The target is a histidine phosphatase family protein from Cytobacillus horneckiae: MEKQIILIRHCEAEGQEPHAPLTRNGENQSLLLSKLLSEHKVDKIISSPFKRAIKTIEHFSNVSGINIEIDSRLSERILSASPLTNWQELLEHSFRDLDLKLEGGESSREAMKRIGAVIDEALASDSEHILVVTHGNLLSLLLKTYDHNIGYGKWKGLSNPDVYQLQYKEANVRLKRIWGKNNDEL

The starting design is a 69-residue minibinder: RRITLTERDQELWDSMSEEELEEALARFRAFLAKSSAAANLDDEEFFFLFLYYLINQGPNGPHFGFYAD

A model of the two together, with the target as the first chain:
Amino acid sequence: MEKQIILIRHCEAEGQEPHAPLTRNGENQSLLLSKLLSEHKVDKIISSPFKRAIKTIEHFSNVSGINIEIDSRLSERILSASPLTNWQELLEHSFRDLDLKLEGGESSREAMKRIGAVIDEALASDSEHILVVTHGNLLSLLLKTYDHNIGYGKWKGLSNPDVYQLQYKEANVRLKRIWGKNNDEL
Amino acid sequence: RRITLTERDQELWDSMSEEELEEALARFRAFLAKSSAAANLDDEEFFFLFLYYLINQGPNGPHFGFYAD
Repeated sequence: MEKQIILIRHCEAEGQEPHAPLTRNGENQSLLLSKLLSEHKVDKIISSPFKRAIKTIEHFSNVSGINIEIDSRLSERILSASPLTNWQELLEHSFRDLDLKLEGGESSREAMKRIGAVIDEALASDSEHILVVTHGNLLSLLLKTYDHNIGYGKWKGLSNPDVYQLQYKEANVRLKRIWGKNNDEL
Repeated sequence: RRITLTERDQELWDSMSEEELEEALARFRAFLAKSSAAANLDDEEFFFLFLYYLINQGPNGPHFGFYAD
């Protein structure tokens, strides 16, 4: 099996709400992102239903002619039902204790399971070059399934947008960040 | 551009009665009205966010949560 999955954290947005739009800078970033993605083969786009995720990939979808397929499992990880003043400490703890589950929220393990299912289905499909558009917390958790040392520090260090490539060749997978001029390996 | 649902999400949407959808839609619109960032959703964006709202049912019914994106 030889497949590529490009993982995208959405461009800069006005806020955290599912309907929050991209900032003006975020819109410019989406054009730059489209230029990067045009250098890669792509045959499927799967996106979070959040406005900022859809808007991140919209320009590329238009110029490439590839439909955007919405998968609700790519929505951001729900940390809790209500805002918390100590949310950063709780978020950090949730990377160490994958079963930590706050009231009305998801545990990290539950979030990993749902995005993992999207990845597994993509790998089993006929598509060979898949884009997956999602969010900072969920992306960091997915990356952690490939490198257990990834945690809160990675989440905090992600950019908007951020782009990672999973390259599957036979039984092997390689993970590489491809956004910006940073060539660091994970 | 063309935006579609996965087969999984389409099946969830198709399973709801008209009455269930109308009641949930009223709650979703009330939720959006409380947010200053609820500007200018097009029909497709509105639809996909509404679907997400419906899918995220917990013990207290459909909700959005607090995100650390």

The binder's first strand pairs with target I68 and I70, while its fourth helix lies across target P18, H19, P49, F50 and K51. Its tail follows the target loop around L79 and ends in a pocket lined by R9 and H10. Every structure and binding effect described here is computed, not measured. Each variant is compared with the best design so far, the parent sequence.

Binder E45 forms a salt bridge with target K51, and binder L49 rests on target P18 and H19. Would E45D/L49F outcompete the parent sequence? No, it is predicted to lose. Both positions keep their partners, but binder S35 loses its hydrogen bond to target H19, perhaps because the larger ring shifts the fit.

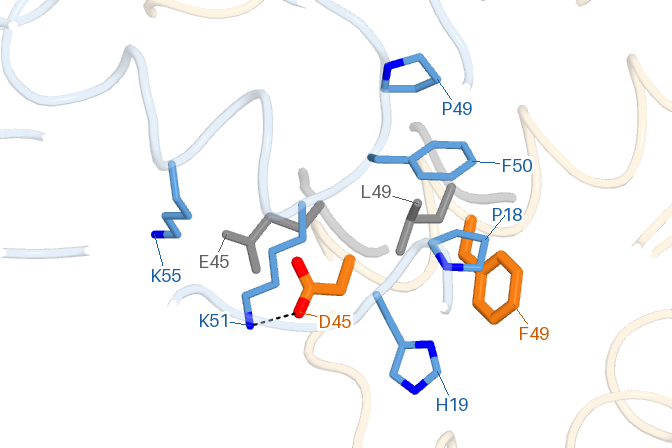
L49F and E45D near target P18, H19 and K51, with old side chains gray, new ones orange and target residues blue. Each close-up shows one of several predicted models, with close polar atoms joined by dashes; only those that persist from model to model count as bonds in the text.

Binder R2 touches target N67, and binder T6 lies against target E69 and D71. What would you anticipate from R2N/T6S? A predicted improvement, and both edits carry forward. The strand pairing holds, and N2 adds a hydrogen bond to target N67. That bond may help, though the effects of the two edits cannot be separated.

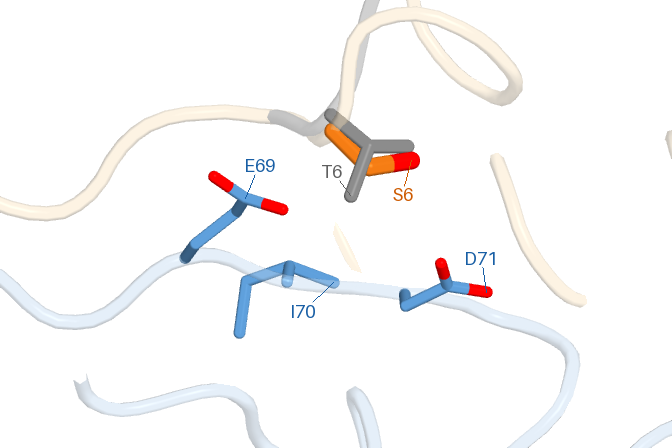
T6S beside target E69, I70 and D71.

Binder R8 sits against the like-charged target R73, while L49 covers target P18, H19 and F50. How does R8K/L49H change affinity? The model lowers it sharply. K8 keeps the same charge problem, and H49 loses target F50. A polar ring probably suits this greasy patch less well than leucine does.

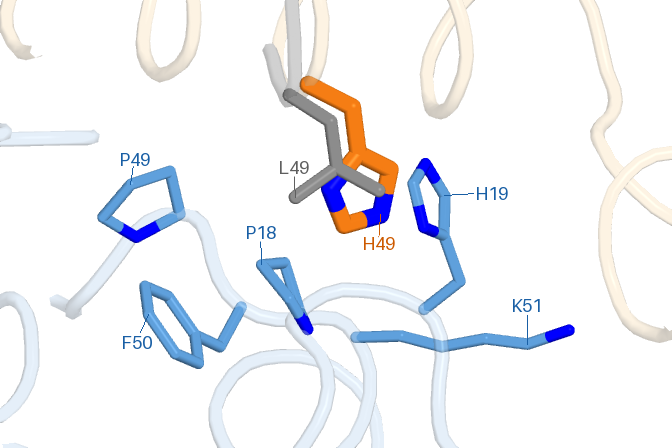
L49H near target P18, H19 and F50.

Binder D9 hydrogen-bonds to both the backbone and side chain of target S72, whereas A39 only grazes the target. Does D9I/A39I favour binding? The prediction strongly disfavours it and yields no reliable bound structure. Isoleucine's side chain cannot make those hydrogen bonds, a plausible cause, although added bulk at position 39 could also matter.

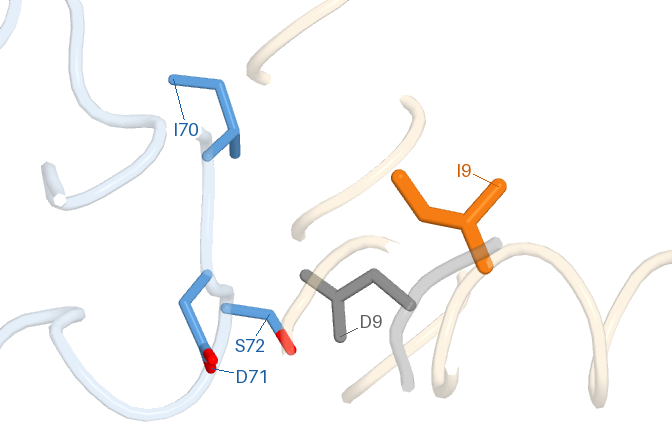
D9I laid onto the parent's pose, beside target I70, D71 and S72.

Binder S6 meets target E69 and D71, Y52 spans target P49, F50 and S75, and H63 brushes target G104. Would S6T/Y52S/H63Y beat the parent sequence? No, it is expected to fall behind. T6 keeps its contacts and Y63 skims target I78, but S52 reaches only target P49. Removing the ring probably leaves a gap.

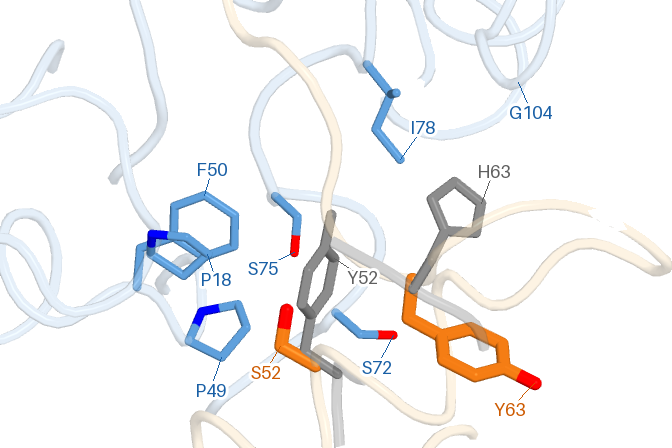
Y52S and H63Y with target P49, F50, S75, I78 and G104.

Binder R1 makes a salt bridge with target E58, and L41 leans on target H19. If you tried R1S/L41K, what would happen? Predicted binding declines. S1 makes a backbone hydrogen bond to target N62, and K41 finds no lasting partner. Giving up both a charge pair and a nonpolar contact likely explains the drop.

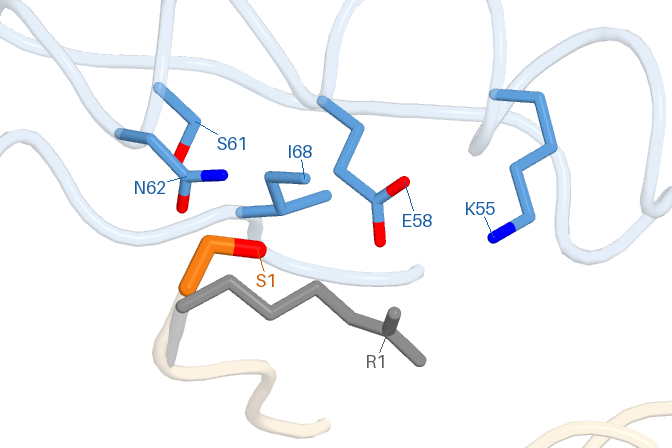
R1S near target K55, E58 and N62.

Binder D9 holds target S72, F64 touches target P18, and F66 nestles among target L79, S82, P83 and W87. What does D9H/F64I/F66I do to affinity? It falls steeply in the model. H9 still bonds to target S72 and I64 still meets target P18, but I66 no longer reaches target W87. Poorer tail packing may contribute, though any of the edits could be responsible.

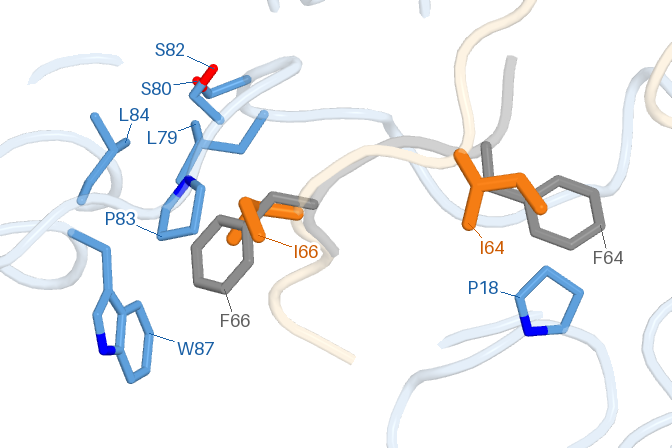
F66I and F64I with target P18, L79, P83 and W87.

Binder N2 bonds to target N67, E45 pairs with target K51, and Y67 contacts target P18, F50, E76 and I78. Does N2H/E45Y/Y67L help binding or hurt it? It is predicted to hurt. Y45 spreads over target K51, I54 and K55, but that apparently cannot repay the lost salt bridge, position 2's side-chain hydrogen bond and position 67's contact with target P18.

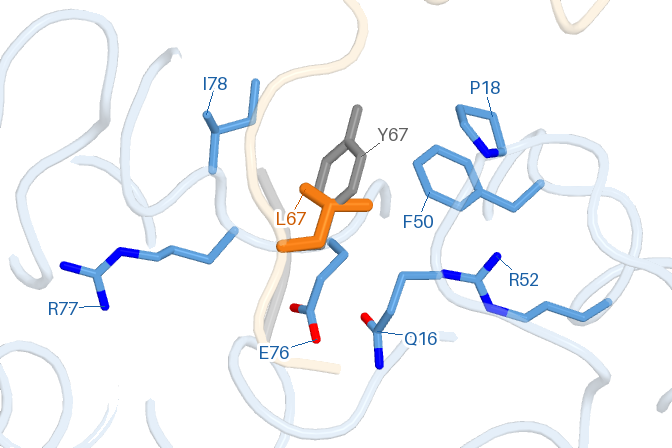
Y67L among target P18, F50, E76 and I78.

Binder I3 lies on target I68 and I70, and R8 still faces target R73. Would I3L/R8Y outcompete the parent sequence? Yes, the model suggests it would, so it becomes the new parent. L3 contacts target I54 and I68, while Y8 rests on target R73 without repelling it. Better hydrophobic fit and charge relief are both plausible reasons.

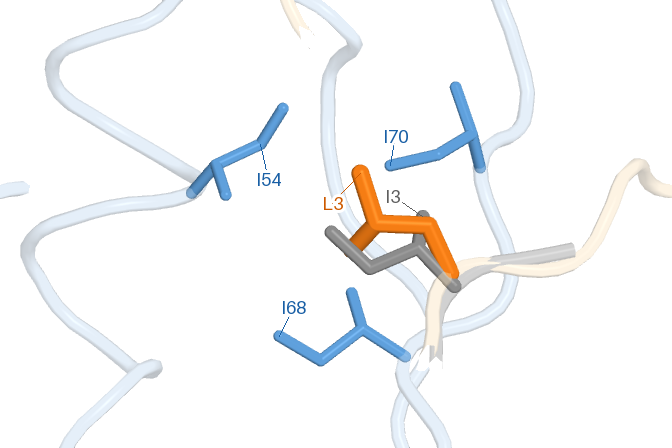
I3L beside target I54, I68 and I70.

With binder Y8 on target R73 and F66 against the target's L79 loop and W87, what would you expect from Y8H/F66L? Essentially no change in computed binding, so the parent stays. H8 keeps its partner, and L66 retains the backbone hydrogen bonds while touching target P83, L84 and W87. Position 66 seems not to need an aromatic ring.

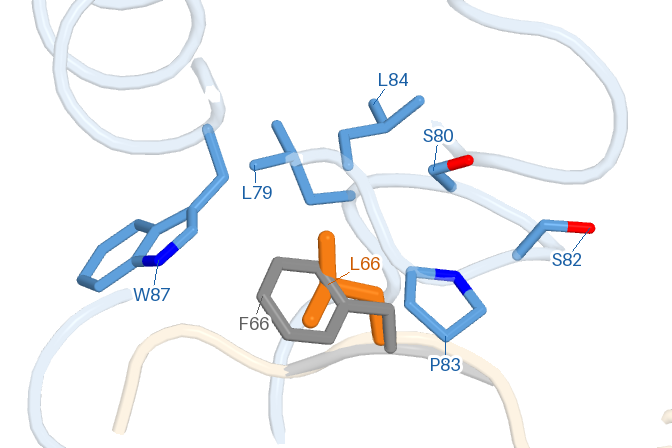
F66L near target P83, L84 and W87.

Binder L32 touches target H19, F48 touches target I70, and A68 sits against target W87 and L91. How does L32M/F48V/A68T change affinity? It raises predicted affinity, and all three edits are kept. M32 stays on target H19, V48 adds target P49, and T68 meets target L79 and W87 and hydrogen-bonds to N137. Binder L3 also gains target I70, so the benefit may be spread across several sites.

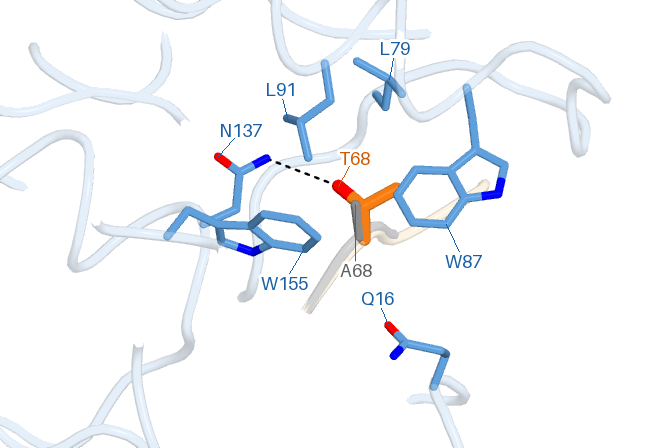
A68T among target L79, W87, L91 and N137.

Binder R1 and E45 form salt bridges with target E58 and K51, and F64 rests on target P18. Does R1T/E45Y/F64Y favour binding? It is strongly disfavoured in the calculation. T1 hydrogen-bonds to target E58 and N62, Y45 touches target I54, and Y64 bonds to target H19. Both salt bridges are gone, however, which probably outweighs these gains.

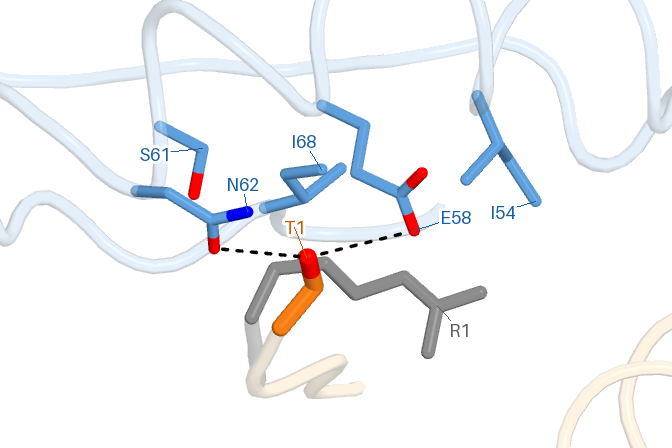
R1T near target E58, N62 and I68.

Binder L12 has no consistent target partner, while E45 pairs with target K51. Could L12M/E45T beat the parent sequence? No, it is predicted to bind less well. M12 remains uninvolved, and T45 swaps the salt bridge for a hydrogen bond, suggesting that this lysine prefers a charged partner.

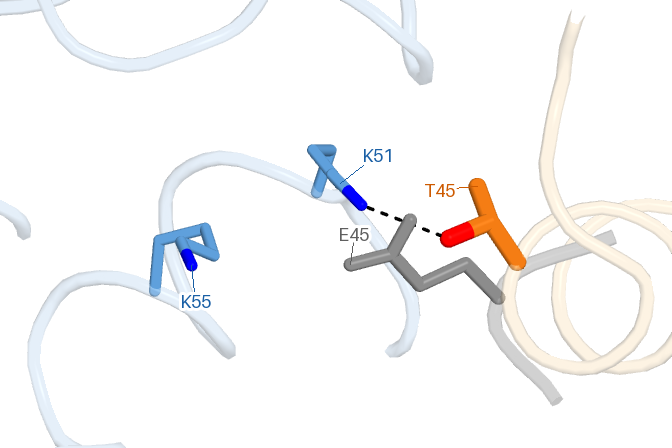
E45T beside target K51 and K55.

Binder S15 makes no lasting contact, and H63 touches target A81. What would you anticipate from S15A/H63F? An improvement in modelled binding, and both edits join the parent sequence. Neither new residue holds on to the target, and although binder A38 gains target H19, the contacts do not clearly explain the result.

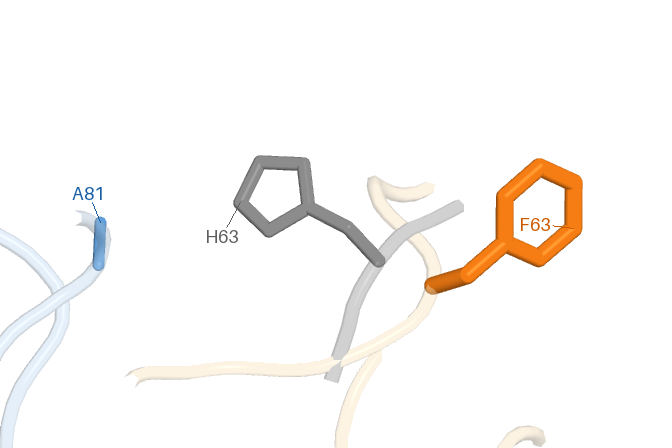
H63F near target A81.

Binder D9 bonds to target S72, and Y52 covers target P49, F50 and S75. How does D9R/Y52W affect affinity? Predicted affinity drops sharply, and the model cannot place the binder reliably. Both replacements are larger and may not fit, and arginine would also bring positive charge toward target R73.

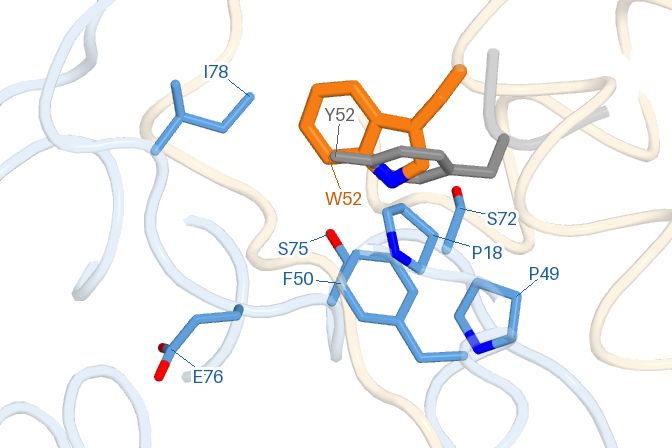
Y52W laid onto the parent's pose, near target P49, F50 and S75.

Binder A38 touches target H19, while D69 forms a salt bridge with target R9 and a hydrogen bond with H10. Does A38P/D69W help or hinder? The computed effect is a large loss of binding. W69 lies against target A13, G15 and Q16 but gives up both interactions, and P38 hardly reaches target H19. The pocket probably prefers an acid, and proline may also distort the binder's third helix.

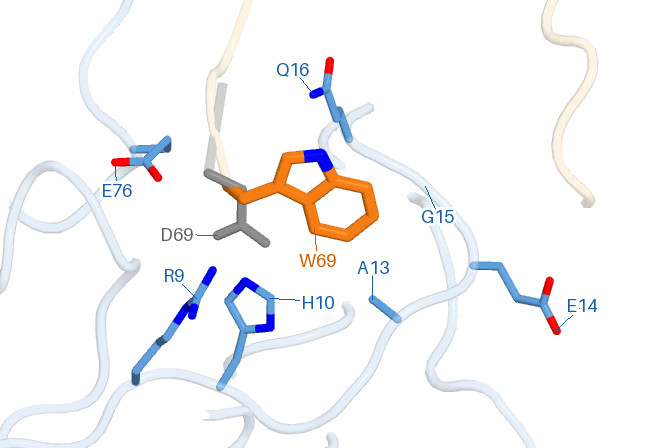
D69W among target R9, H10, A13, G15 and Q16.

Binder W13 has no regular partner, N40 bonds through its backbone to target K51, and F66 lines the target's L79 loop. Would W13Y/N40E/F66H outcompete the parent sequence? Plausibly not; they look evenly matched in the model, and the parent stays. The backbone bonds at 40 and 66 survive, and H66 still touches target S82, P83 and W87, which may explain the tolerance.

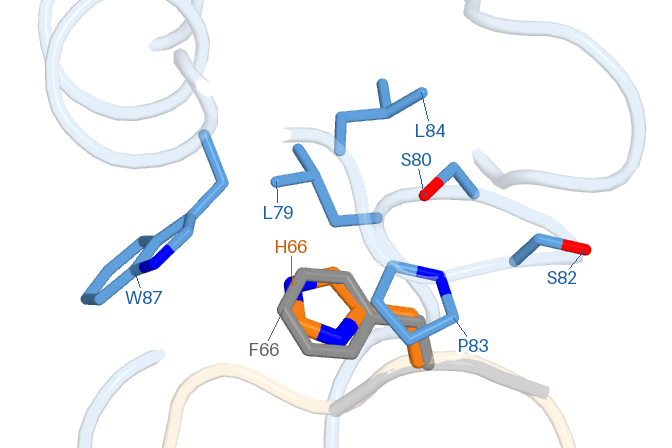
F66H near target S82, P83 and W87.

Binder L3 sits among target I54, I68 and I70, and L41 touches target H19 and K51. If you tried L3D/L41S, what would follow? A steep decline in predicted binding. D3 only grazes target I68, and S41 loses its hold. Placing a charge among isoleucines is likely costly, as is removing two leucines from the interface.

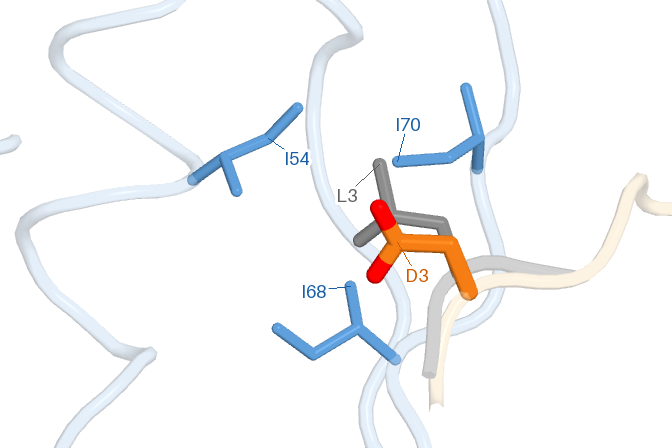
L3D beside target I54, I68 and I70.

The best design carries R2N/I3L/T6S/R8Y/S15A/L32M/F48V/H63F/A68T and is predicted to bind far better than the start: RNLTLSEYDQELWDAMSEEELEEALARFRAFMAKSSAAANLDDEEFFVLFLYYLINQGPNGPFFGFYTD

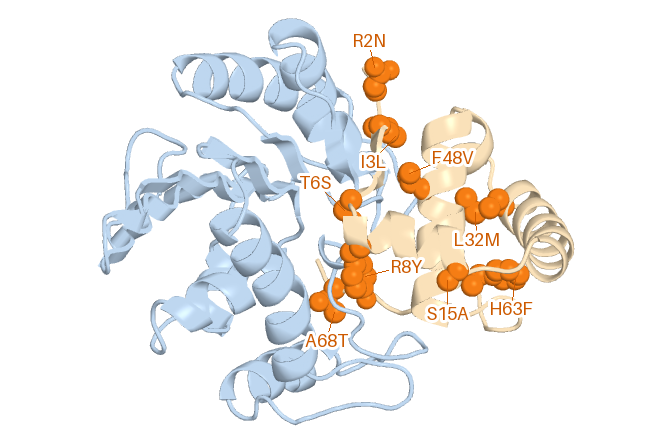
The final complex, with the target pale blue, the binder pale orange and side chains that differ from the start as orange spheres.

What does this target want? Because the edits came in groups, preferences at single positions are inferences. The predictions favour a binder strand paired with target I68 and I70, with leucine at position 3 against the isoleucine cluster, followed by an uncharged ring at 8 and aspartate at 9 for target S72. Across the middle, they favour binder L41, V48, L49 and Y52 packed over the surface around target H19, P49 and F50. In the tail, they favour tyrosine at 67, while 66 accepts several side chains that reach target W87.

They also favour three charge pairs: binder R1 with target E58, binder E45 with target K51, and binder D69 with target R9. The changes to avoid are trading those charges for neutral contacts, putting polar residues in place of the interface leucines, and making position 52 much smaller or larger.